The target was a phage DNA-binding protein, or possibly one domain of it. The site in question combined helices and loops, with nonpolar side chains lying among acidic and basic ones.

Target sequence: MRSAKTSLKLDEWRKRKGYTQISFAKKLGVSPSTYNIWENNPEMIKPKDAFKIAESLEVSIDEIIFLKEQSYFKYVLIEELNDRATTTK

Starting binder: SEEEEEEEEELIRLMNRIANLIYYIKSMYDKLDPKDEEDRELFKKLLRRALRILEEAKEAATKIGNPLLVEIFKILYEKYKKIYEKLQ

Here is the predicted structure of the unmutated complex.
């Protein structure tokens, strides 16, 4: 039976895969303090590092919940549907 | 019914995955250097996954009978498909 596209928070995926923060930081090639900051402030994780995390956990990046709010989809969806300036900042 | 609840839960999980992908697509697009081949390939990978998940979400919304969500996923799909094709 395949897990139905389970989405978990970063720390939940780490724990499920059997890593401590220290051992996972070592697997990623970052300091434990850097990794701890990422787990507590996921918005600081750059996309390149998020892909590396997902690869190391052997899951897809979309299966990791990096965002803190569960109702974020409505906000993201409305912004994206109205935003023809995905290019602007 | 239990079956309807499972289908709705699956759609919600797909929507959460879409939101995660959109977050990174928007974050990366603002800072994308088209000459950086590694970033360009990562961005294309994000778009490919978003397109796949949007197709699955559209199918799930169809099963539930939610035409508003079906239309929303179609609009997002076409948007990201156009961006992806420009990167080819």
């Amino acid at each position: 039976m395949r897990s139905a596209k389970t989405s978990l928070k970063l720390d939940e995926w780490r724990k499920r895969k059997g890593y401590t923060q220290i051992s996972f930081a070592k697997k990623l090639g970052v300091s434990p303090s850097t990794y701890n900051i990422w787990e507590n402030n996921p918005e600081m994780i750059k996309p390149k590092d998020a892909f590396k995390i997902a690869e190391s956990l052997e899951v897809s990046i979309d299966e990791i919940i990096f965002l803190k709010e569960q109702s974020y989809f409505k906000y993201v969806l409305i912004e994206e549907l109205n935003d023809r300036a995905t290019t602007t900042k | 019914s239990e079956e309807e609840e499972e289908e709705e839960e699956e759609l919600i999980r797909l929507m959460n995955r879409i939101a995660n992908l959109i977050y990174y697509i928007k974050s990366m697009y603002d800072k994308l250097d088209p000459k950086d081949e590694e970033d360009r390939e990562l961005f294309k990978k994000l778009l490919r996954r978003a397109l796949r998940i949007l197709e699955e979400a559209k199918e799930a919304a169809t099963k539930i009978g939610n035409p508003l969500l079906v239309e929303i996923f179609k609009i997002l799909y076409e948007k990201y498909k156009k961006i992806y094709e420009k990167l080819q």

The binder, an 88-residue helical miniprotein, began as the current lead, although it could not be placed reliably on the target. All structures and binding effects here are computed estimates, and only experiments could confirm them.

## Design 1

The binder swaps I22→L, Y29→K, D30→K and E56→R together ranked lower than the start. They made the binder considerably more positive, but neither version had a dependable placement, so contacts could not explain the drop.

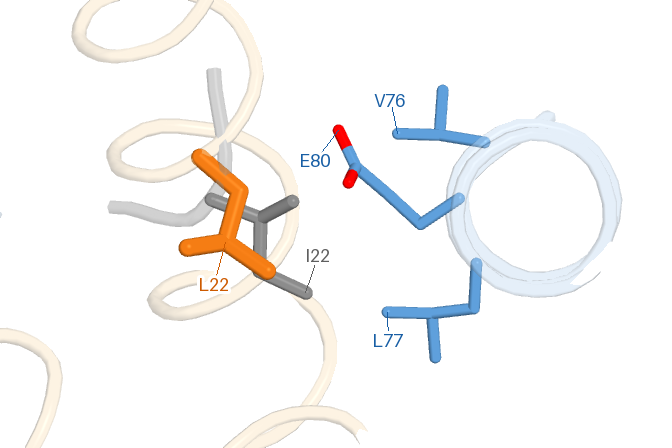
Binder swap I22→L with target V76, L77 and E80; in close-ups the old side chain is gray, the new one orange and the target's residues blue. Here and below, any dashes link polar atoms that lie close in one sampled model; the text follows the consensus of the predictions, so the two can differ.

## Design 2

With E10→H and L46→F, the binder came out behind in the prediction. Helix 1 lost an acid and helix 2 gained a bulky ring, while the binding mode stayed unresolved.

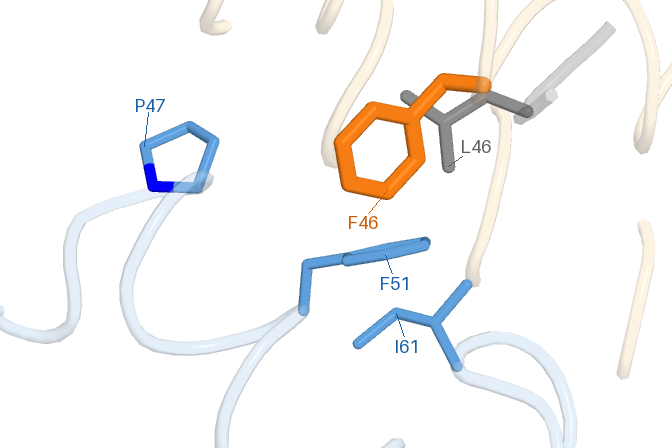
Binder swap L46→F with target P47, F51 and I61.

## Design 3

L46→E and Y80→R were jointly predicted to be damaging. Both replaced largely nonpolar binder side chains with charges, which are costly to bury, but there was no trustworthy interface against which to test that explanation.

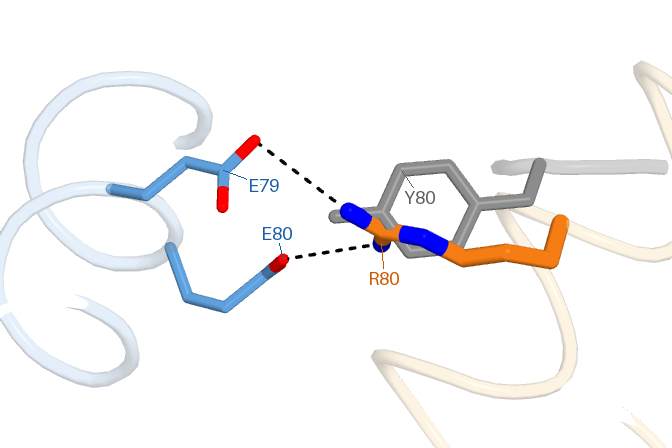
Binder swap Y80→R with target E79 and E80.

## Design 4

Pairing Y29→N with L46→V also ranked lower. Both binder side chains became smaller, and the position on the target remained uncertain.

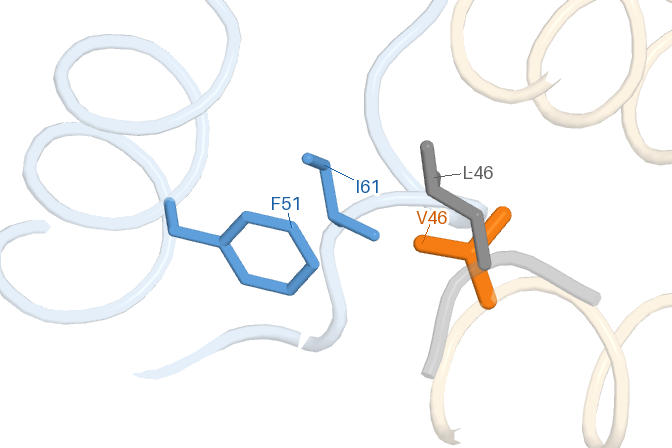
Binder swap L46→V with target F51 and I61.

## Design 5

I22→F, Y23→V, L46→T and Y80→N gave what was expected to be a weaker binder. It had gained one aromatic ring and lost two, without settling into a credible complex.

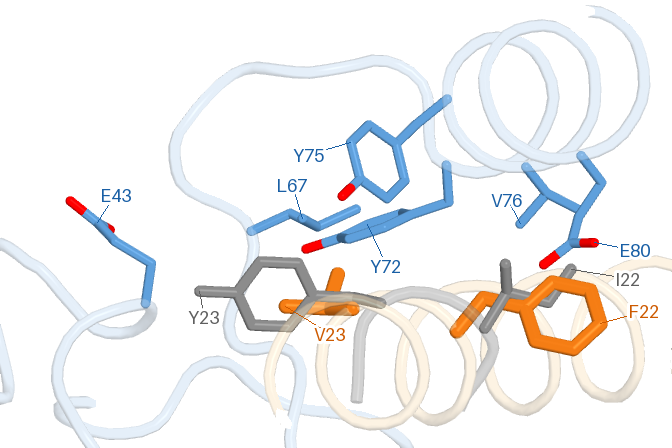
Binder swaps Y23→V and I22→F with target E43, L67, Y72, Y75, V76 and E80.

## Design 6

The combination of E10→N, R13→N, R17→M and L42→Q fell behind the start in the prediction. It removed charges from binder helix 1 and made helix 2 more polar, again leaving no reliable contacts to interpret.

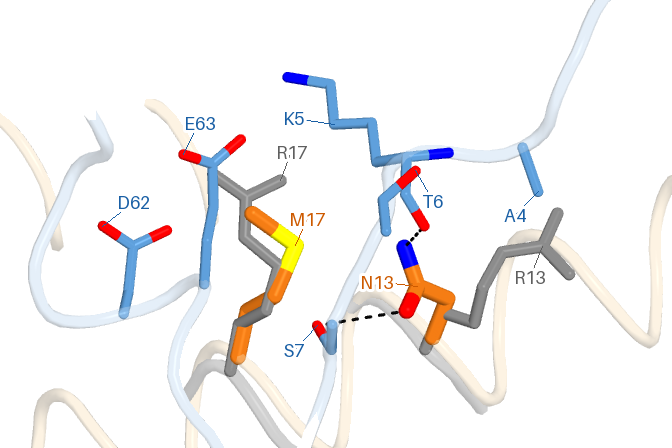
Binder swaps R17→M and R13→N with target A4, K5, S7 and D62.

## Design 7

A19→I with N20→K ranked lower, and the start remained the current lead. These neighboring binder side chains both grew, but with the docking unsettled, the cause of the loss was unknown.

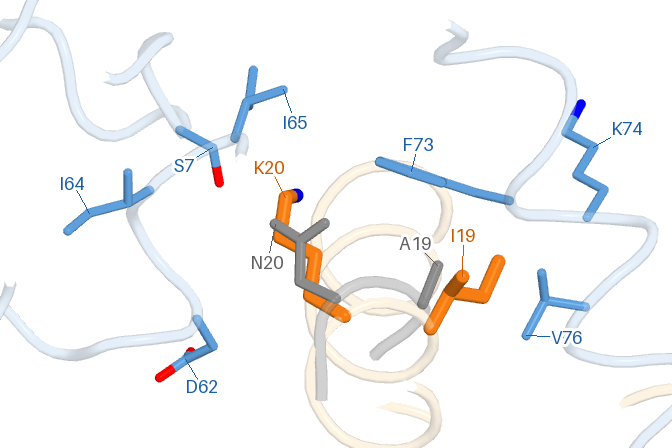
Binder swaps N20→K and A19→I with target D62, I64, I65, F73 and V76.

## Design 8

N16→F and K26→R came out far ahead in the prediction and became the current lead. A well-defined interface now appeared. Binder F16 nestled among target S7, I65, L67, Q70 and F73, a partly greasy pocket suited to an aromatic ring. Farther along helix 1, binder R26 lay against target E79 and formed salt bridges with E79, E80 and D83; arginine's broad charged group can engage neighboring acids at once. Either swap, or both, could have driven the gain.

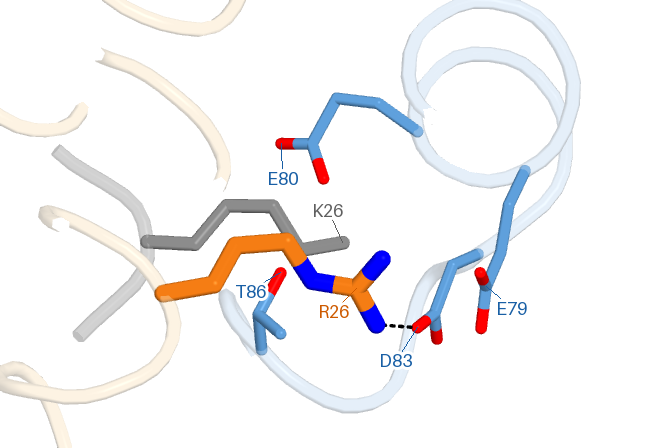
Binder swap K26→R with target E79, E80, D83 and T86.

## Design 9

Y24→F and Y29→F, each removing a hydroxyl, were predicted to be severely damaging. Binder Y24 had rested against target E43, I45, A50 and F66 and hydrogen-bonded to the I45 backbone. F24 touched target A50, I61 and F66 but could not make that bond. Binder F29 gained contact with target T86, T87 and T88, where Y29 had only grazed T86. Elsewhere, binder M15 lost target L77, and binder F16 lost target S7 and I65. The missing hydrogen bond was a plausible cause, though it was not tested alone.

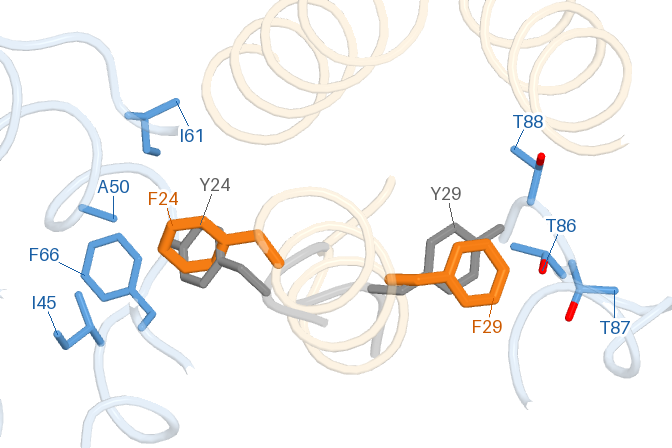
Binder swaps Y24→F and Y29→F with target I45, A50, I61, F66 and T86 to T88.

## Design 10

R17→Y with L76→Y ranked far lower. Binder R17 had formed a salt bridge with target D62, and binder L76, in helix 3, had leaned on target E80 and L81. With the tyrosines, the complex could no longer be modelled with confidence. Losing the charge pair, crowding helix 3, or both may have been responsible.

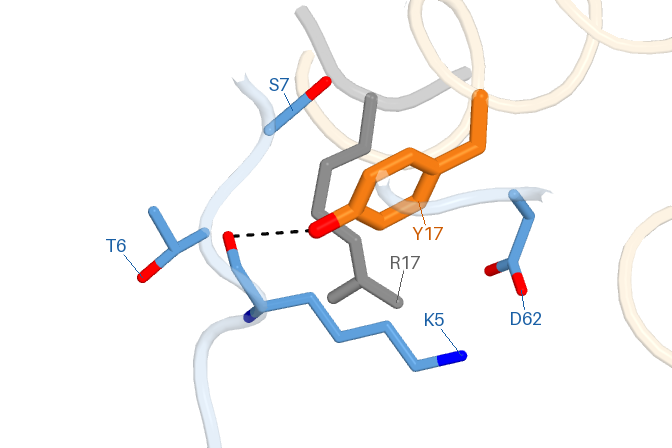
Binder swap R17→Y with target K5, T6, S7 and D62.

## Design 11

The set M15→P, R26→T, D30→E and L42→I was expected to yield a weaker binder. Binder P15 only brushed target F73 and L77, whereas M15 had sat firmly against L77; proline also tends to disrupt helices. Binder T26, short and neutral, gave up the arginine's salt bridges. Binder E30 found no lasting partner, and binder I42 kept leucine's contacts with target P47, K48 and F51. The swaps at 15 and 26 seemed the likeliest causes, apparently outweighing a new salt bridge between binder E38 and target K48.

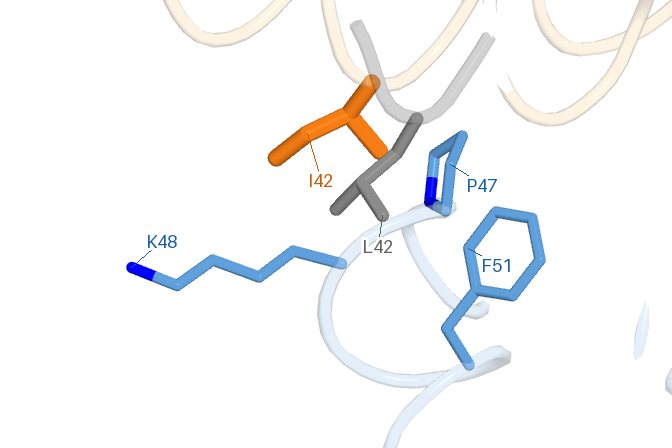
Binder swap L42→I with target P47, K48 and F51.

## Design 12

I22→L and L42→N ranked higher and were carried forward as the current lead. Binder L22 kept contact with target E80 but lost V76, and binder N42 kept target P47 and K48 but lost F51. Binder E38 gained a salt bridge with target K48. Leucine favors helices, and a polar residue may suit the neighborhood of that charge pair, but the contacts did not clearly explain the gain. I22→L had also been part of the lower-ranked design 1, a reminder that a group's outcome cannot be assigned to each member.

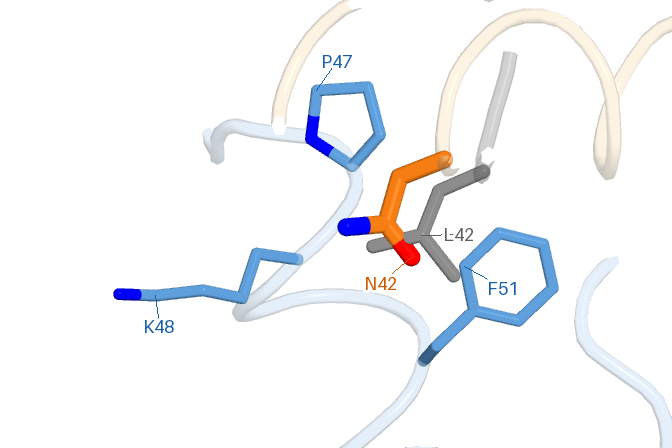
Binder swap L42→N with target P47, K48 and F51.

## Design 13

S27→V, M28→Q, D30→P and Y80→K were predicted to be advantageous, and this design became the current lead. Binder V27 settled against target E43, which serine had scarcely reached. Binder M28 had lain against target M44, K46 and P47; Q28 kept P47 and added hydrogen bonds to the backbone of target E43 and I45. Binder P30, like the aspartate, had no stable partner. Binder K80 replaced tyrosine's hydrogen bond and packing with a salt bridge to target E80, while binder K79 lost its own bridge to that acid. The new polar pairings may have helped, though none was isolated.

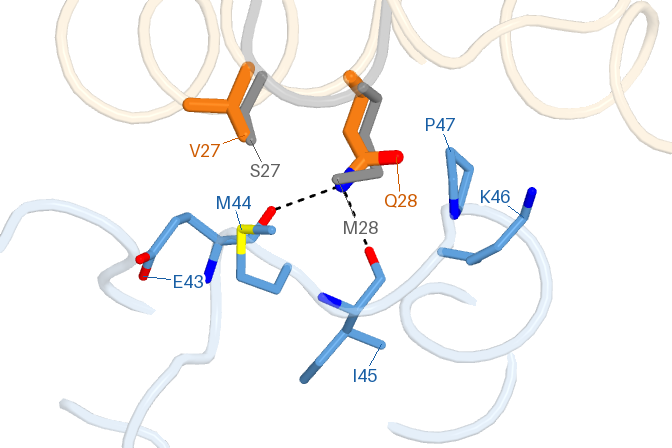
Binder swaps M28→Q and S27→V with target E43, M44, I45, K46 and P47.

## Design 14

F16→Q with R26→Y came out far behind in the prediction. Binder Q16 made no persistent contact with the pocket that phenylalanine had filled. Binder Y26 lay against target Y75, giving up contact with E79 and the salt bridge with E80. Binder M15 and A19 also lost target L77 and V76, respectively. This echoed design 8, again without separating the two positions.

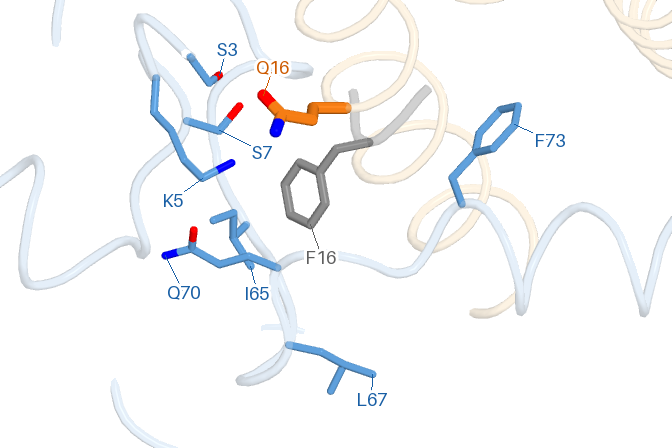
Binder swap F16→Q with target S7, I65, L67, Q70 and F73.

## Design 15

Q28→L and I83→F were expected to produce a much weaker binder. Binder L28 still touched target P47, but without an amide it could not hydrogen-bond to the backbone of target E43 and I45. Binder Y23 also lost target E43. Binder position 83 made no sustained target contact with either residue, which pointed toward the lost hydrogen bonds, although an effect of F83 on the binder's fold could not be excluded.

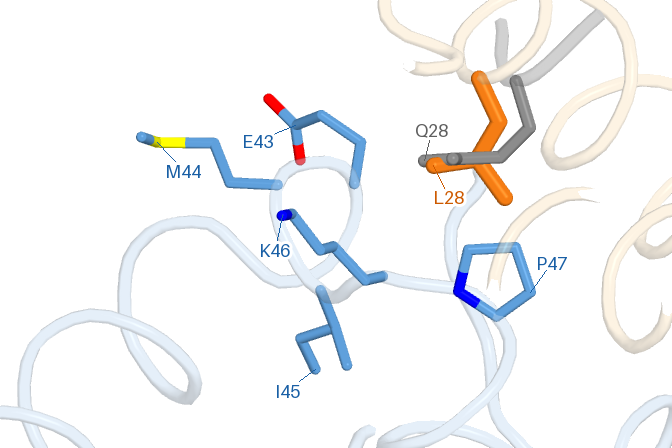
Binder swap Q28→L with target E43, M44, I45, K46 and P47.

## Design 16

K31→Q and L46→V were predicted to be tolerated, ranking about level with the current lead, which was retained. Binder Q31 hydrogen-bonded to target K46, which lysine had only skimmed. The shorter binder V46 kept target P47 and F51 but no longer reached I61, and binder Y24 lost target A50. The gain and losses may have cancelled, or each may have mattered little.

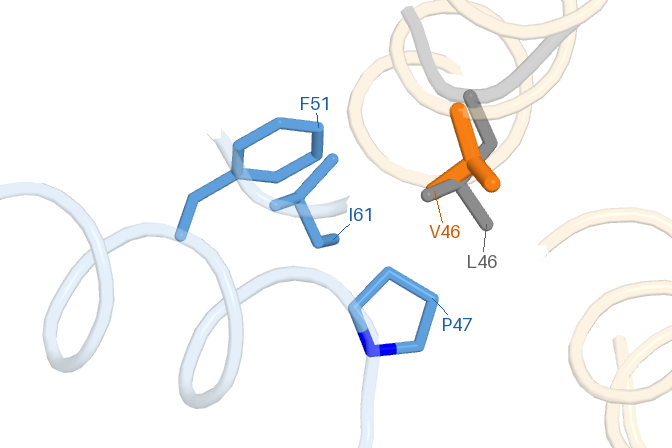
Binder swap L46→V with target P47, F51 and I61.

## Design 17

R13→W with K31→Y left the ranking essentially unchanged, and neither swap was kept. Binder W13 touched target K5 where arginine had touched A4, and binder Y31 made firmer contact with target M44. Binder E10 gained a salt bridge with target K5, while binder R17 lost its close, like-charged contact with that lysine. These positions seemed to accept large rings without net benefit.

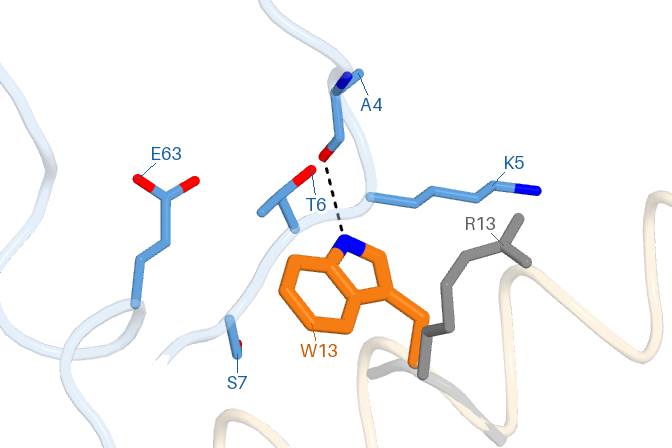
Binder swap R13→W with target A4, K5, T6, S7 and E63.

## What the target wanted

Design 13 was the best overall and ranked far above the start, with a confidently predicted interface. It carried N16→F, I22→L, K26→R, S27→V, M28→Q, D30→P, L42→N and Y80→K.

Final binder: SEEEEEEEEELIRLMFRIANLLYYIRVQYPKLDPKDEEDRENFKKLLRRALRILEEAKEAATKIGNPLLVEIFKILYEKKKKIYEKLQ

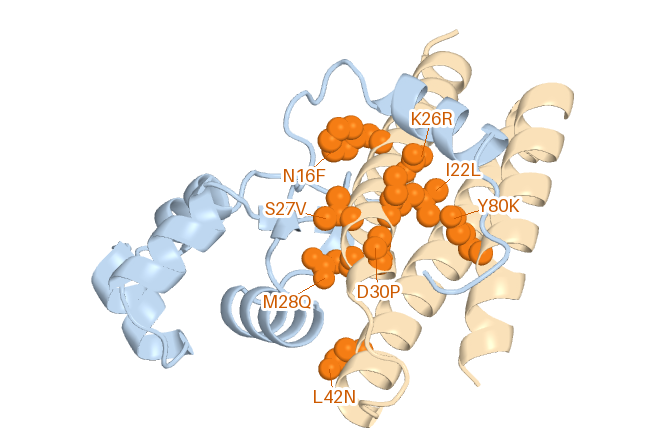
The whole final complex, with the target pale blue, the binder pale orange and side chains that differ from the start as orange spheres.

The predictions favored an interface carried mainly by binder helix 1. Its nonpolar face set an aromatic ring at 16 among target I65, L67 and F73, with binder M15 and A19 against target L77. Side chains able to hydrogen-bond to the target's backbone complemented this: binder Y24 and Q28 reached the E43 to I45 stretch, and binder N20 the stretch from D62 to L67.

Around these, the favored design matched the target's charges. Binder R26 and K80 paired with target E80, binder R17 and R49 with target D62, and binder E38 with target K48. Aliphatic side chains at binder 46 and 76 covered target F51 and L81, respectively, while binder 13 and 31 appeared permissive.

Since the swaps came in groups, the cautions are inferences. The predictions argued against a polar residue at binder 16, proline at 15, loss of the positive charge at 17 or 26, and purely nonpolar replacements for the hydrogen-bonding side chains at 24 and 28.